# Designing a minibinder against a GIY-YIG nuclease family protein

The target is a GIY-YIG nuclease family protein from Bacillaceae.

Target sequence: MDKQQLKRDYKQTHTLMGVYTITNLVNSKMYVGSSMDLAKIINRHQFELKFKTHFNKDLQKEWDLYGKDNFSFQILEKIKPEEEIVLDYNDLNKYTNRIRDLEEKWHEALRADDKYVVKI

Starting binder sequence: MTEEEVIRTVATMNAEQRKAFYIKQIQENDFKPYKVTASHIRAFDDEELDFMLDMIVKVLRERAAQ

The predicted pose of the binder on its target:
Amino acid sequence: MDKQQLKRDYKQTHTLMGVYTITNLVNSKMYVGSSMDLAKIINRHQFELKFKTHFNKDLQKEWDLYGKDNFSFQILEKIKPEEEIVLDYNDLNKYTNRIRDLEEKWHEALRADDKYVVKI
Amino acid sequence: MTEEEVIRTVATMNAEQRKAFYIKQIQENDFKPYKVTASHIRAFDDEELDFMLDMIVKVLRERAAQ
């Protein structure tokens, strides 16, 4: 395992939560979402779009039509846990609620800035 | 086969067993709208094998809700 792979593995053990977008660069349409594990969800979207299994049928159609090189994945905001390990169920719910609220705030902010944005 | 049966079955498998199981599922079930082949599955890493399981579970849930 090379040094870059070790760095990626280390980052995955210290998961980053937050809000992200997938932007269609041809039509400027943005899909906003949130995740407890930003790296995993981005990889999942790419996997599902590649193999035509994505739930969002509009995004899947655009991906097939324009190709992956016309899409941008961007992290809008990150939340790092206060501690490295989430110790109990109440801590998990706290972060789940925080990232949901953060997603809605970003969705509203982007719409207020006249962006074409939908939930993913 | 139910989503519970699939999850339980895969929980006892190593990566090579999971690949063989997934290949069997796409050959014996109607997954034709999806572009996953046996060749793809043989090359999947552990994360991709987890994504494949989630895809199978999603399909089974959708079929059960019909």

Every structure and binding outcome described here is computed rather than measured.

## Helix 4 against target F47

The first variant makes the substitution E48M in the starting design, which is the parent until a better design replaces it. Binder E48, in helix 4, rests against target F47. The predicted effect on affinity is strongly detrimental. No reliable bound structure emerges, although methionine is ordinarily a good partner for an aromatic ring.

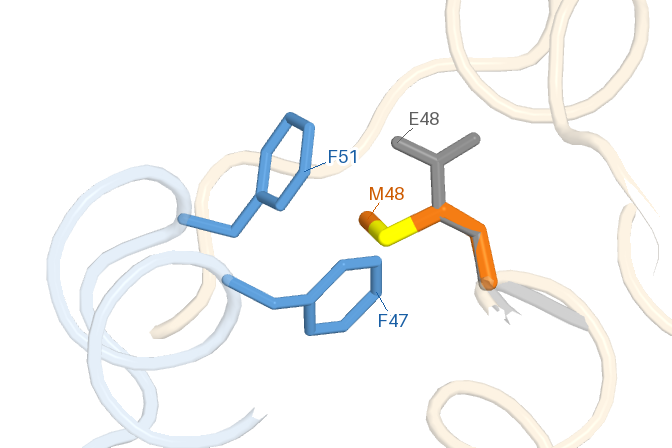
E48M overlaid on the parent's pose, with the old side chain gray, the new one orange, and target F47 and F51 blue. The close-ups each come from a single predicted structure, whose polar contacts are dashed; the description keeps to bonds found in a majority of the models.

E48V replaces the same glutamate beside target F47 with a short, branched side chain. Introducing it is expected to lower binding sharply. The binder again cannot be placed with confidence, which suggests that hydrophobicity cannot replace what glutamate supplies.

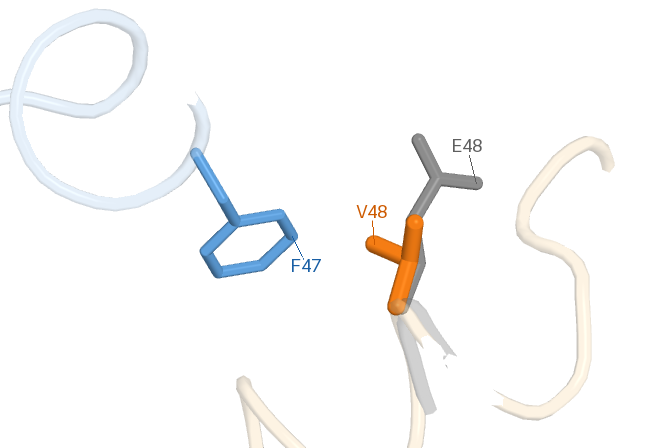
E48V overlaid on the parent's pose beside target F47.

## The binder's loops and the aromatic contacts

K35A shortens a loop lysine that touches target F51 and K52 and forms a backbone hydrogen bond with the former. Predicted affinity is greatly improved, and this variant becomes the parent. A35 keeps the hydrogen bond and the contact with target K52, while binder D54 stops packing against target R44. The gain probably comes from removing a long, positive side chain from beside the like charge of target K52.

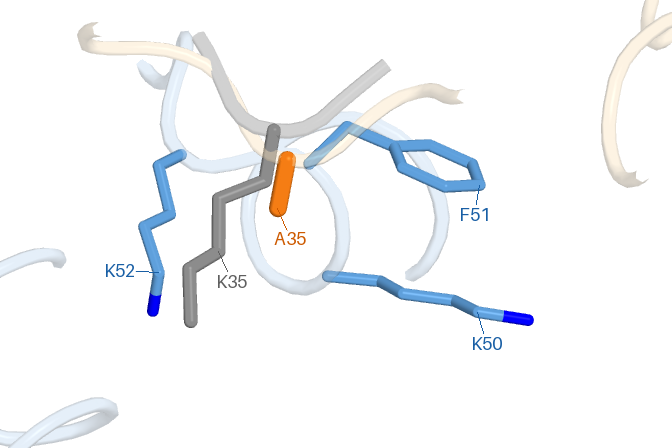
K35A with target K50, F51 and K52.

K32S changes a nearby loop lysine that has no lasting contact with the target. The variant's modelled grip is far looser than before, and its position on the target is uncertain. Direct contacts do not explain the loss.

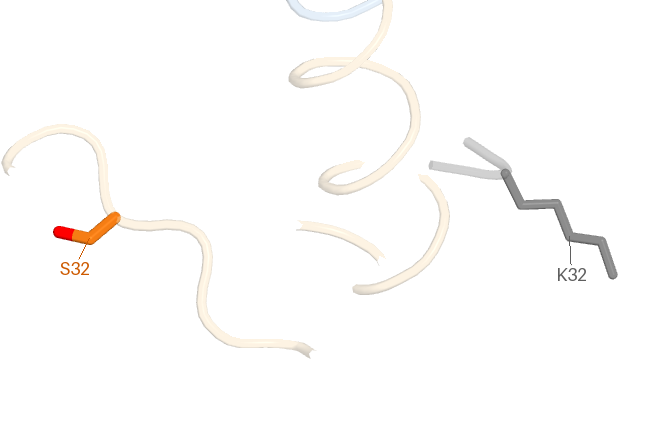
K32S overlaid on the parent's pose, with no target residue near enough to draw.

F44W+F51L alters two binder phenylalanines. F44, in a loop, touches target F47 and F51, while the binder's own F51, in helix 4, lies against target K40, N43, R44 and F47. The computed effect on affinity is severely detrimental. W44 keeps both partners and binder D54 regains its packing against target R44, but L51 reaches only target R44 and F47. Leucine's smaller footprint may matter, though the pair does not separate the two effects.

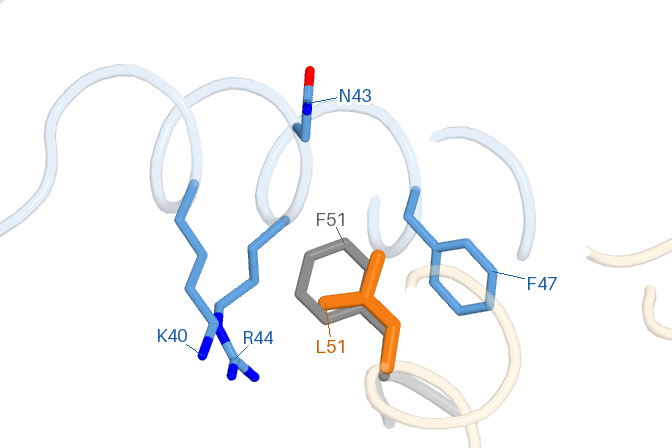
F51L with target K40, N43, R44 and F47.

Y34E puts a carboxylate in place of a loop tyrosine that leans on target K52 and T53. Introducing it is predicted to lower binding. E34 makes no lasting contact, and the backbone hydrogen bond between binder A35 and target F51 disappears. The ring seems to hold this loop against the target in a way that a charge opposite to that of target K52 cannot.

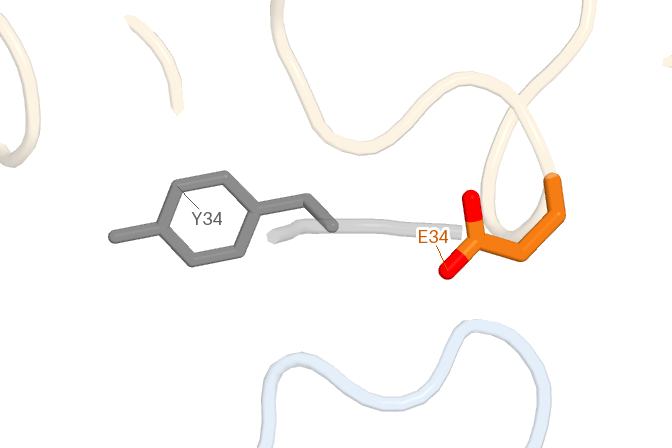
Y34E with the parent overlaid on the new pose and no target residue near enough to draw.

Y34F+F44Y removes a hydroxyl from the ring beside target K52 and T53 and adds one to the ring against target F47 and F51. Predicted affinity is badly compromised, and no dependable complex is found. Burying a hydroxyl at binder position 44 could be costly, as could losing one at 34, but neither change is isolated.

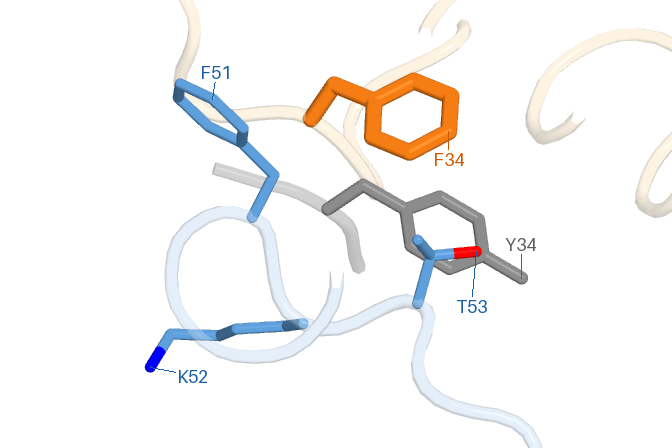
Y34F overlaid on the parent's pose with target F51, K52 and T53.

F51K places a lysine where the binder's ring spans target K40, N43, R44 and F47. The variant's predicted grip is much looser than the parent's, with no well-defined binding mode. It probably pays twice, giving up a broad packing surface and bringing positive charge toward target K40 and R44.

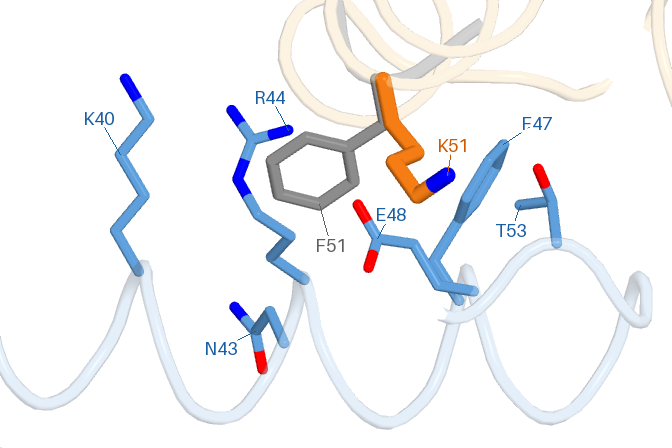
F51K overlaid on the parent's pose, with target residues including K40, N43, R44 and F47.

F44W, now on its own, enlarges the loop residue that meets target F47 and F51. The expected effect on affinity is strongly detrimental. The binder has no convincing placement, perhaps because the indole is too bulky to sit comfortably between those rings. This substitution is therefore enough for a large predicted loss, though it is unclear why a bound structure survives when F51L accompanies it.

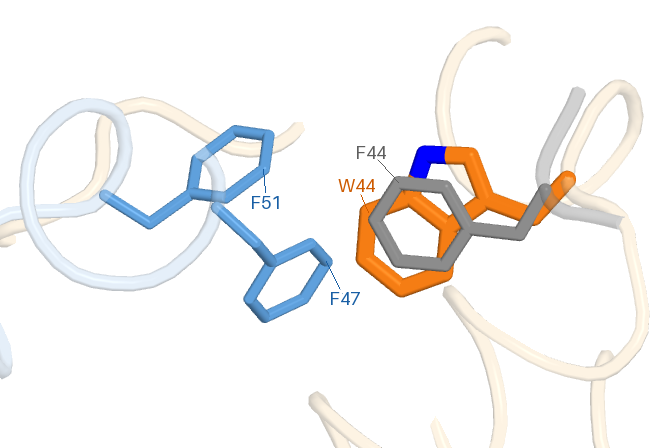
F44W overlaid on the parent's pose with target F47 and F51.

V36W+F51Y enlarges a loop valine touching target F51 and adds a hydroxyl to the binder ring that covers target K40, N43, R44 and F47. Introducing the pair is predicted to lower binding greatly. The complex cannot be modelled reliably. Both substitutions add bulk at existing contacts, so crowding at either site is plausible.

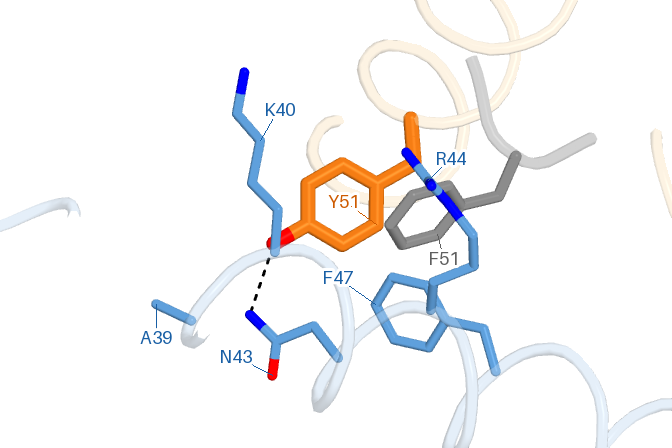
F51Y with target A39, K40, N43, R44 and F47.

## The rim near target K52 and T53

P33E replaces a loop proline that only grazes target K52. Predicted affinity is improved, and P33E joins K35A in the parent. E33 also just brushes that lysine, so contacts do not account for the gain. Longer-range attraction to the lysine or a less constrained backbone might contribute.

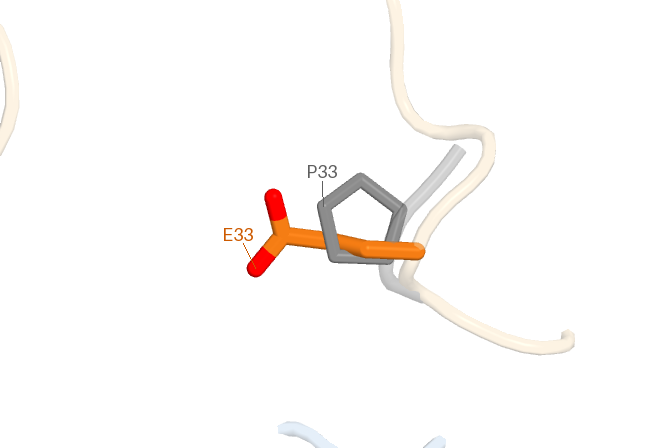
P33E, with no target residue near enough to draw.

K58G removes a helix 4 side chain that, in the current parent, hydrogen-bonds to the backbone of target T53. The modelled grip is about as tight as before, and the parent is retained. G58 has no stable contact with the target, suggesting that this hydrogen bond contributes little overall.

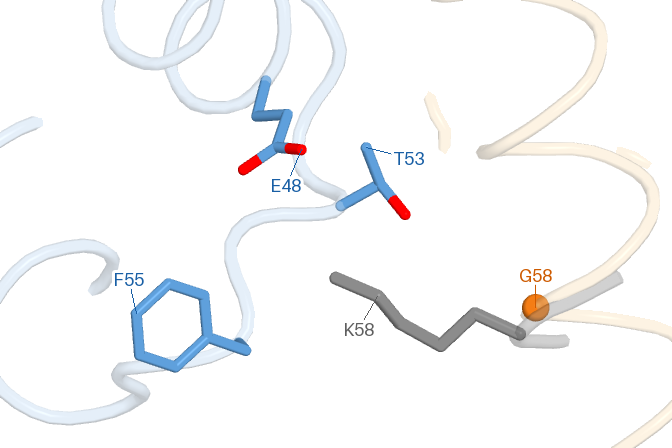
K58G with target E48, T53 and F55.

## The contact faces of helices 3 and 4

M52L exchanges a helix 4 methionine lying against target F47 for a branched residue of similar size. The predicted effect on affinity is detrimental. L52 scarcely reaches the ring, and binder K58 loses its hydrogen bond to target T53. Since that bond appears dispensable, the loss of methionine's reach is the likelier cause.

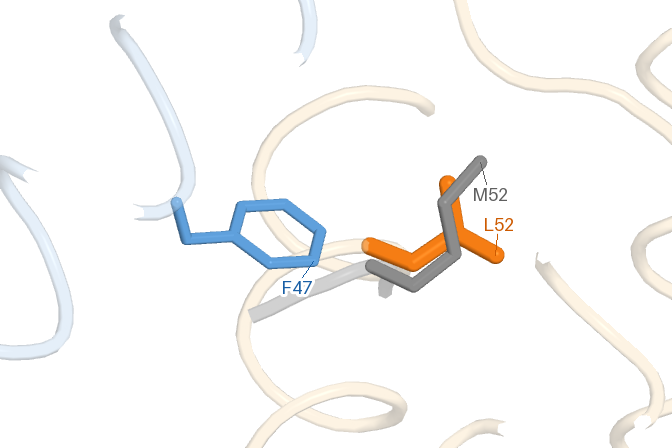
M52L beside target F47.

E47R+F51I changes two helix 4 residues. Binder E47 touches and hydrogen-bonds to target N43, and binder F51 covers target K40, N43, R44 and F47. Introducing both is expected to lower binding steeply, and no trustworthy complex results. Arginine may be repelled by this basic target helix, and isoleucine may cover it poorly, but their shares of the loss are unknown.

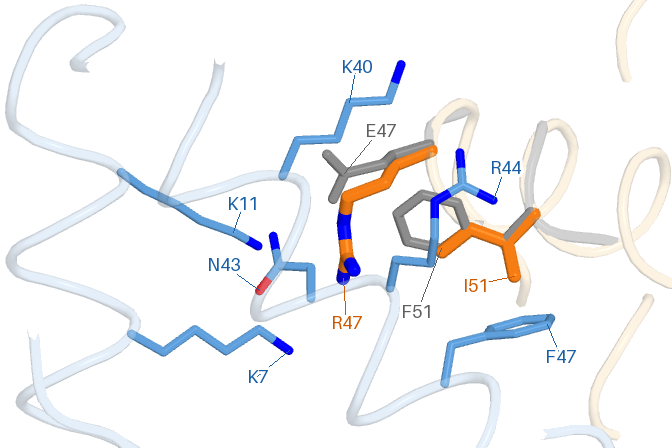
E47R+F51I overlaid on the parent's pose with target K7, K11, K40, N43, R44 and F47.

E48D keeps the negative charge beside target F47 but shortens the side chain by one methylene. Computed affinity is severely compromised, and the binder finds no settled position. Together with E48M and E48V, this suggests that the site needs glutamate's combination of length and charge. Aspartate's weaker tendency to form helices may add to the cost.

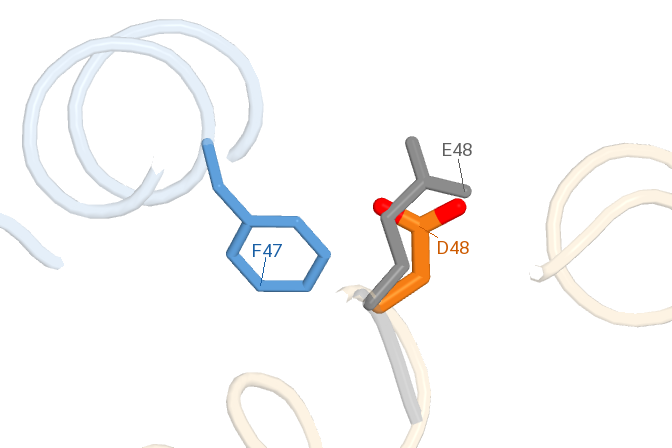
E48D overlaid on the parent's pose beside target F47.

M55L replaces a helix 4 methionine that touches target F51 and T53. The predicted grip is neither appreciably tighter nor looser, so the parent keeps M55. L55 contacts only target T53. Apparently this position can spare its contact with an aromatic ring more easily than binder position 52 can.

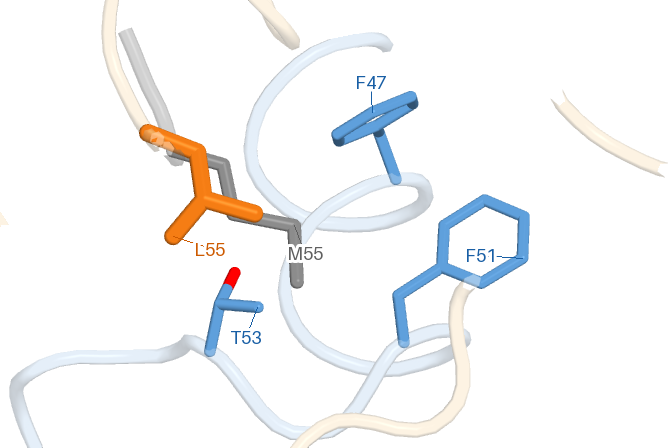
M55L with target F47, F51 and T53.

H40Y puts a larger ring in helix 3, where histidine sits against target F51. The modelled effect on affinity is strongly detrimental. With no credible bound structure to inspect, the reason is tentative: tyrosine may not fit among the binder residues surrounding that phenylalanine.

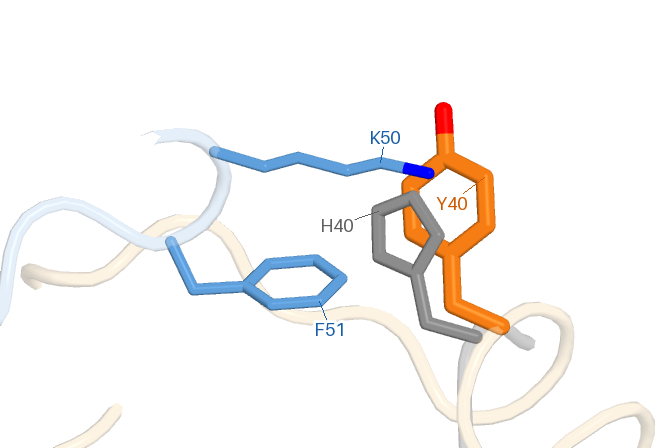
H40Y overlaid on the parent's pose with target K50 and F51.

## The loops around target F51

A35W installs an indole where the current parent's alanine touches target F51 and K52. Introducing it is predicted to lower binding substantially. Yet W35 touches both residues and makes a backbone hydrogen bond with target F51, so the contacts offer no explanation. Alanine's advantage over both lysine and tryptophan suggests that small size matters here, beyond the removal of charge.

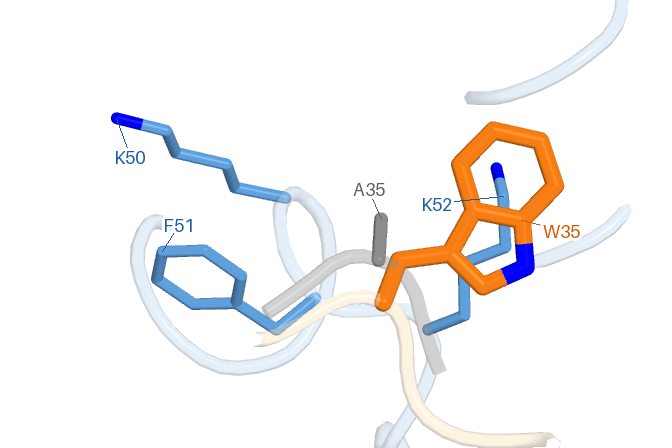
A35W with target K50, F51 and K52.

A35G+F44M removes the methyl group beside target F51 and K52 and puts a flexible chain in place of the ring against target F47 and F51. Predicted affinity is improved, and both substitutions are carried forward. G35 only skims target F51, while M44 retains both aromatic partners. Glycine may let the loop relax, and methionine may adapt to the rings better than a rigid side chain, but neither can be credited alone.

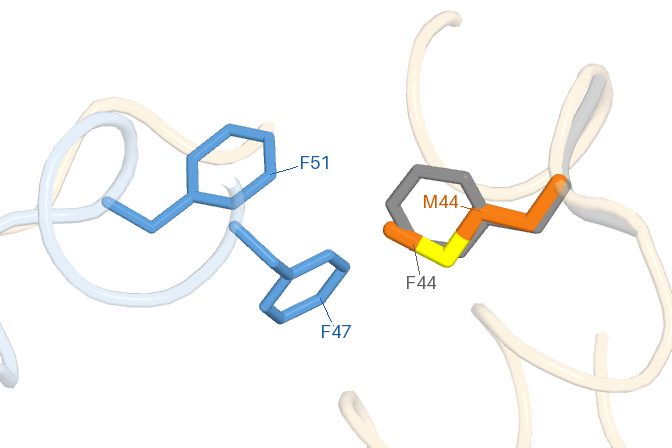
F44M with target F47 and F51, the parent overlaid on the new pose.

## The interface as a whole

The best design is P33E+K35G+F44M relative to the start, and its predicted binding is far better, with a confidently modelled interface.

Final binder sequence: MTEEEVIRTVATMNAEQRKAFYIKQIQENDFKEYGVTASHIRAMDDEELDFMLDMIVKVLRERAAQ

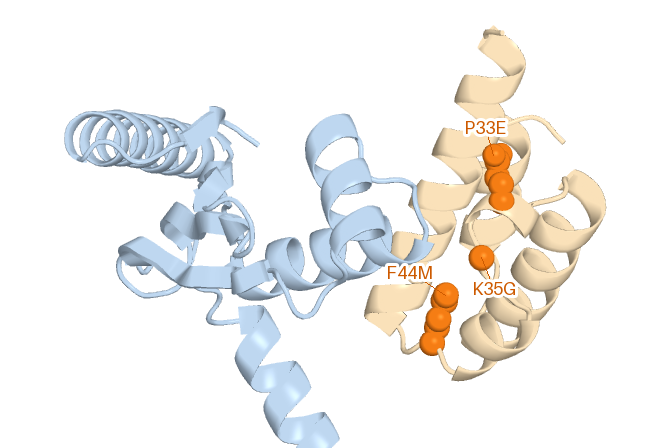
The final complex, with the target pale blue, the binder pale orange, and side chains that differ from the start as orange spheres.

The predictions favor a binder that fits closely around target F47 and F51. Binder E48 and M52 meet the first ring, V36, H40 and M55 meet the second, and M44 bridges them. Position 48 prefers glutamate to methionine, valine or aspartate, and position 52 prefers methionine to leucine. Position 44 accommodates phenylalanine or, at least alongside G35, methionine.

On one flank, the favored designs keep binder F51 across target K40, N43, R44 and F47. They also retain the hydrogen bond from binder E47 to target N43 and the salt bridge from binder D54 to target R44, though neither is tested alone. On the other flank, the predictions favor binder Y34 against target K52 and T53, glutamate at 33 and a small residue at 35. Binder positions 55 and 58 are more forgiving, accepting leucine and glycine respectively.

The models argue against larger aromatic residues at binder positions 35, 40 and 44, and against lysine at 35 or 51, close to the target's own positive charges. They also favor keeping binder K32, a reminder that a residue without a lasting target contact is not necessarily free to change.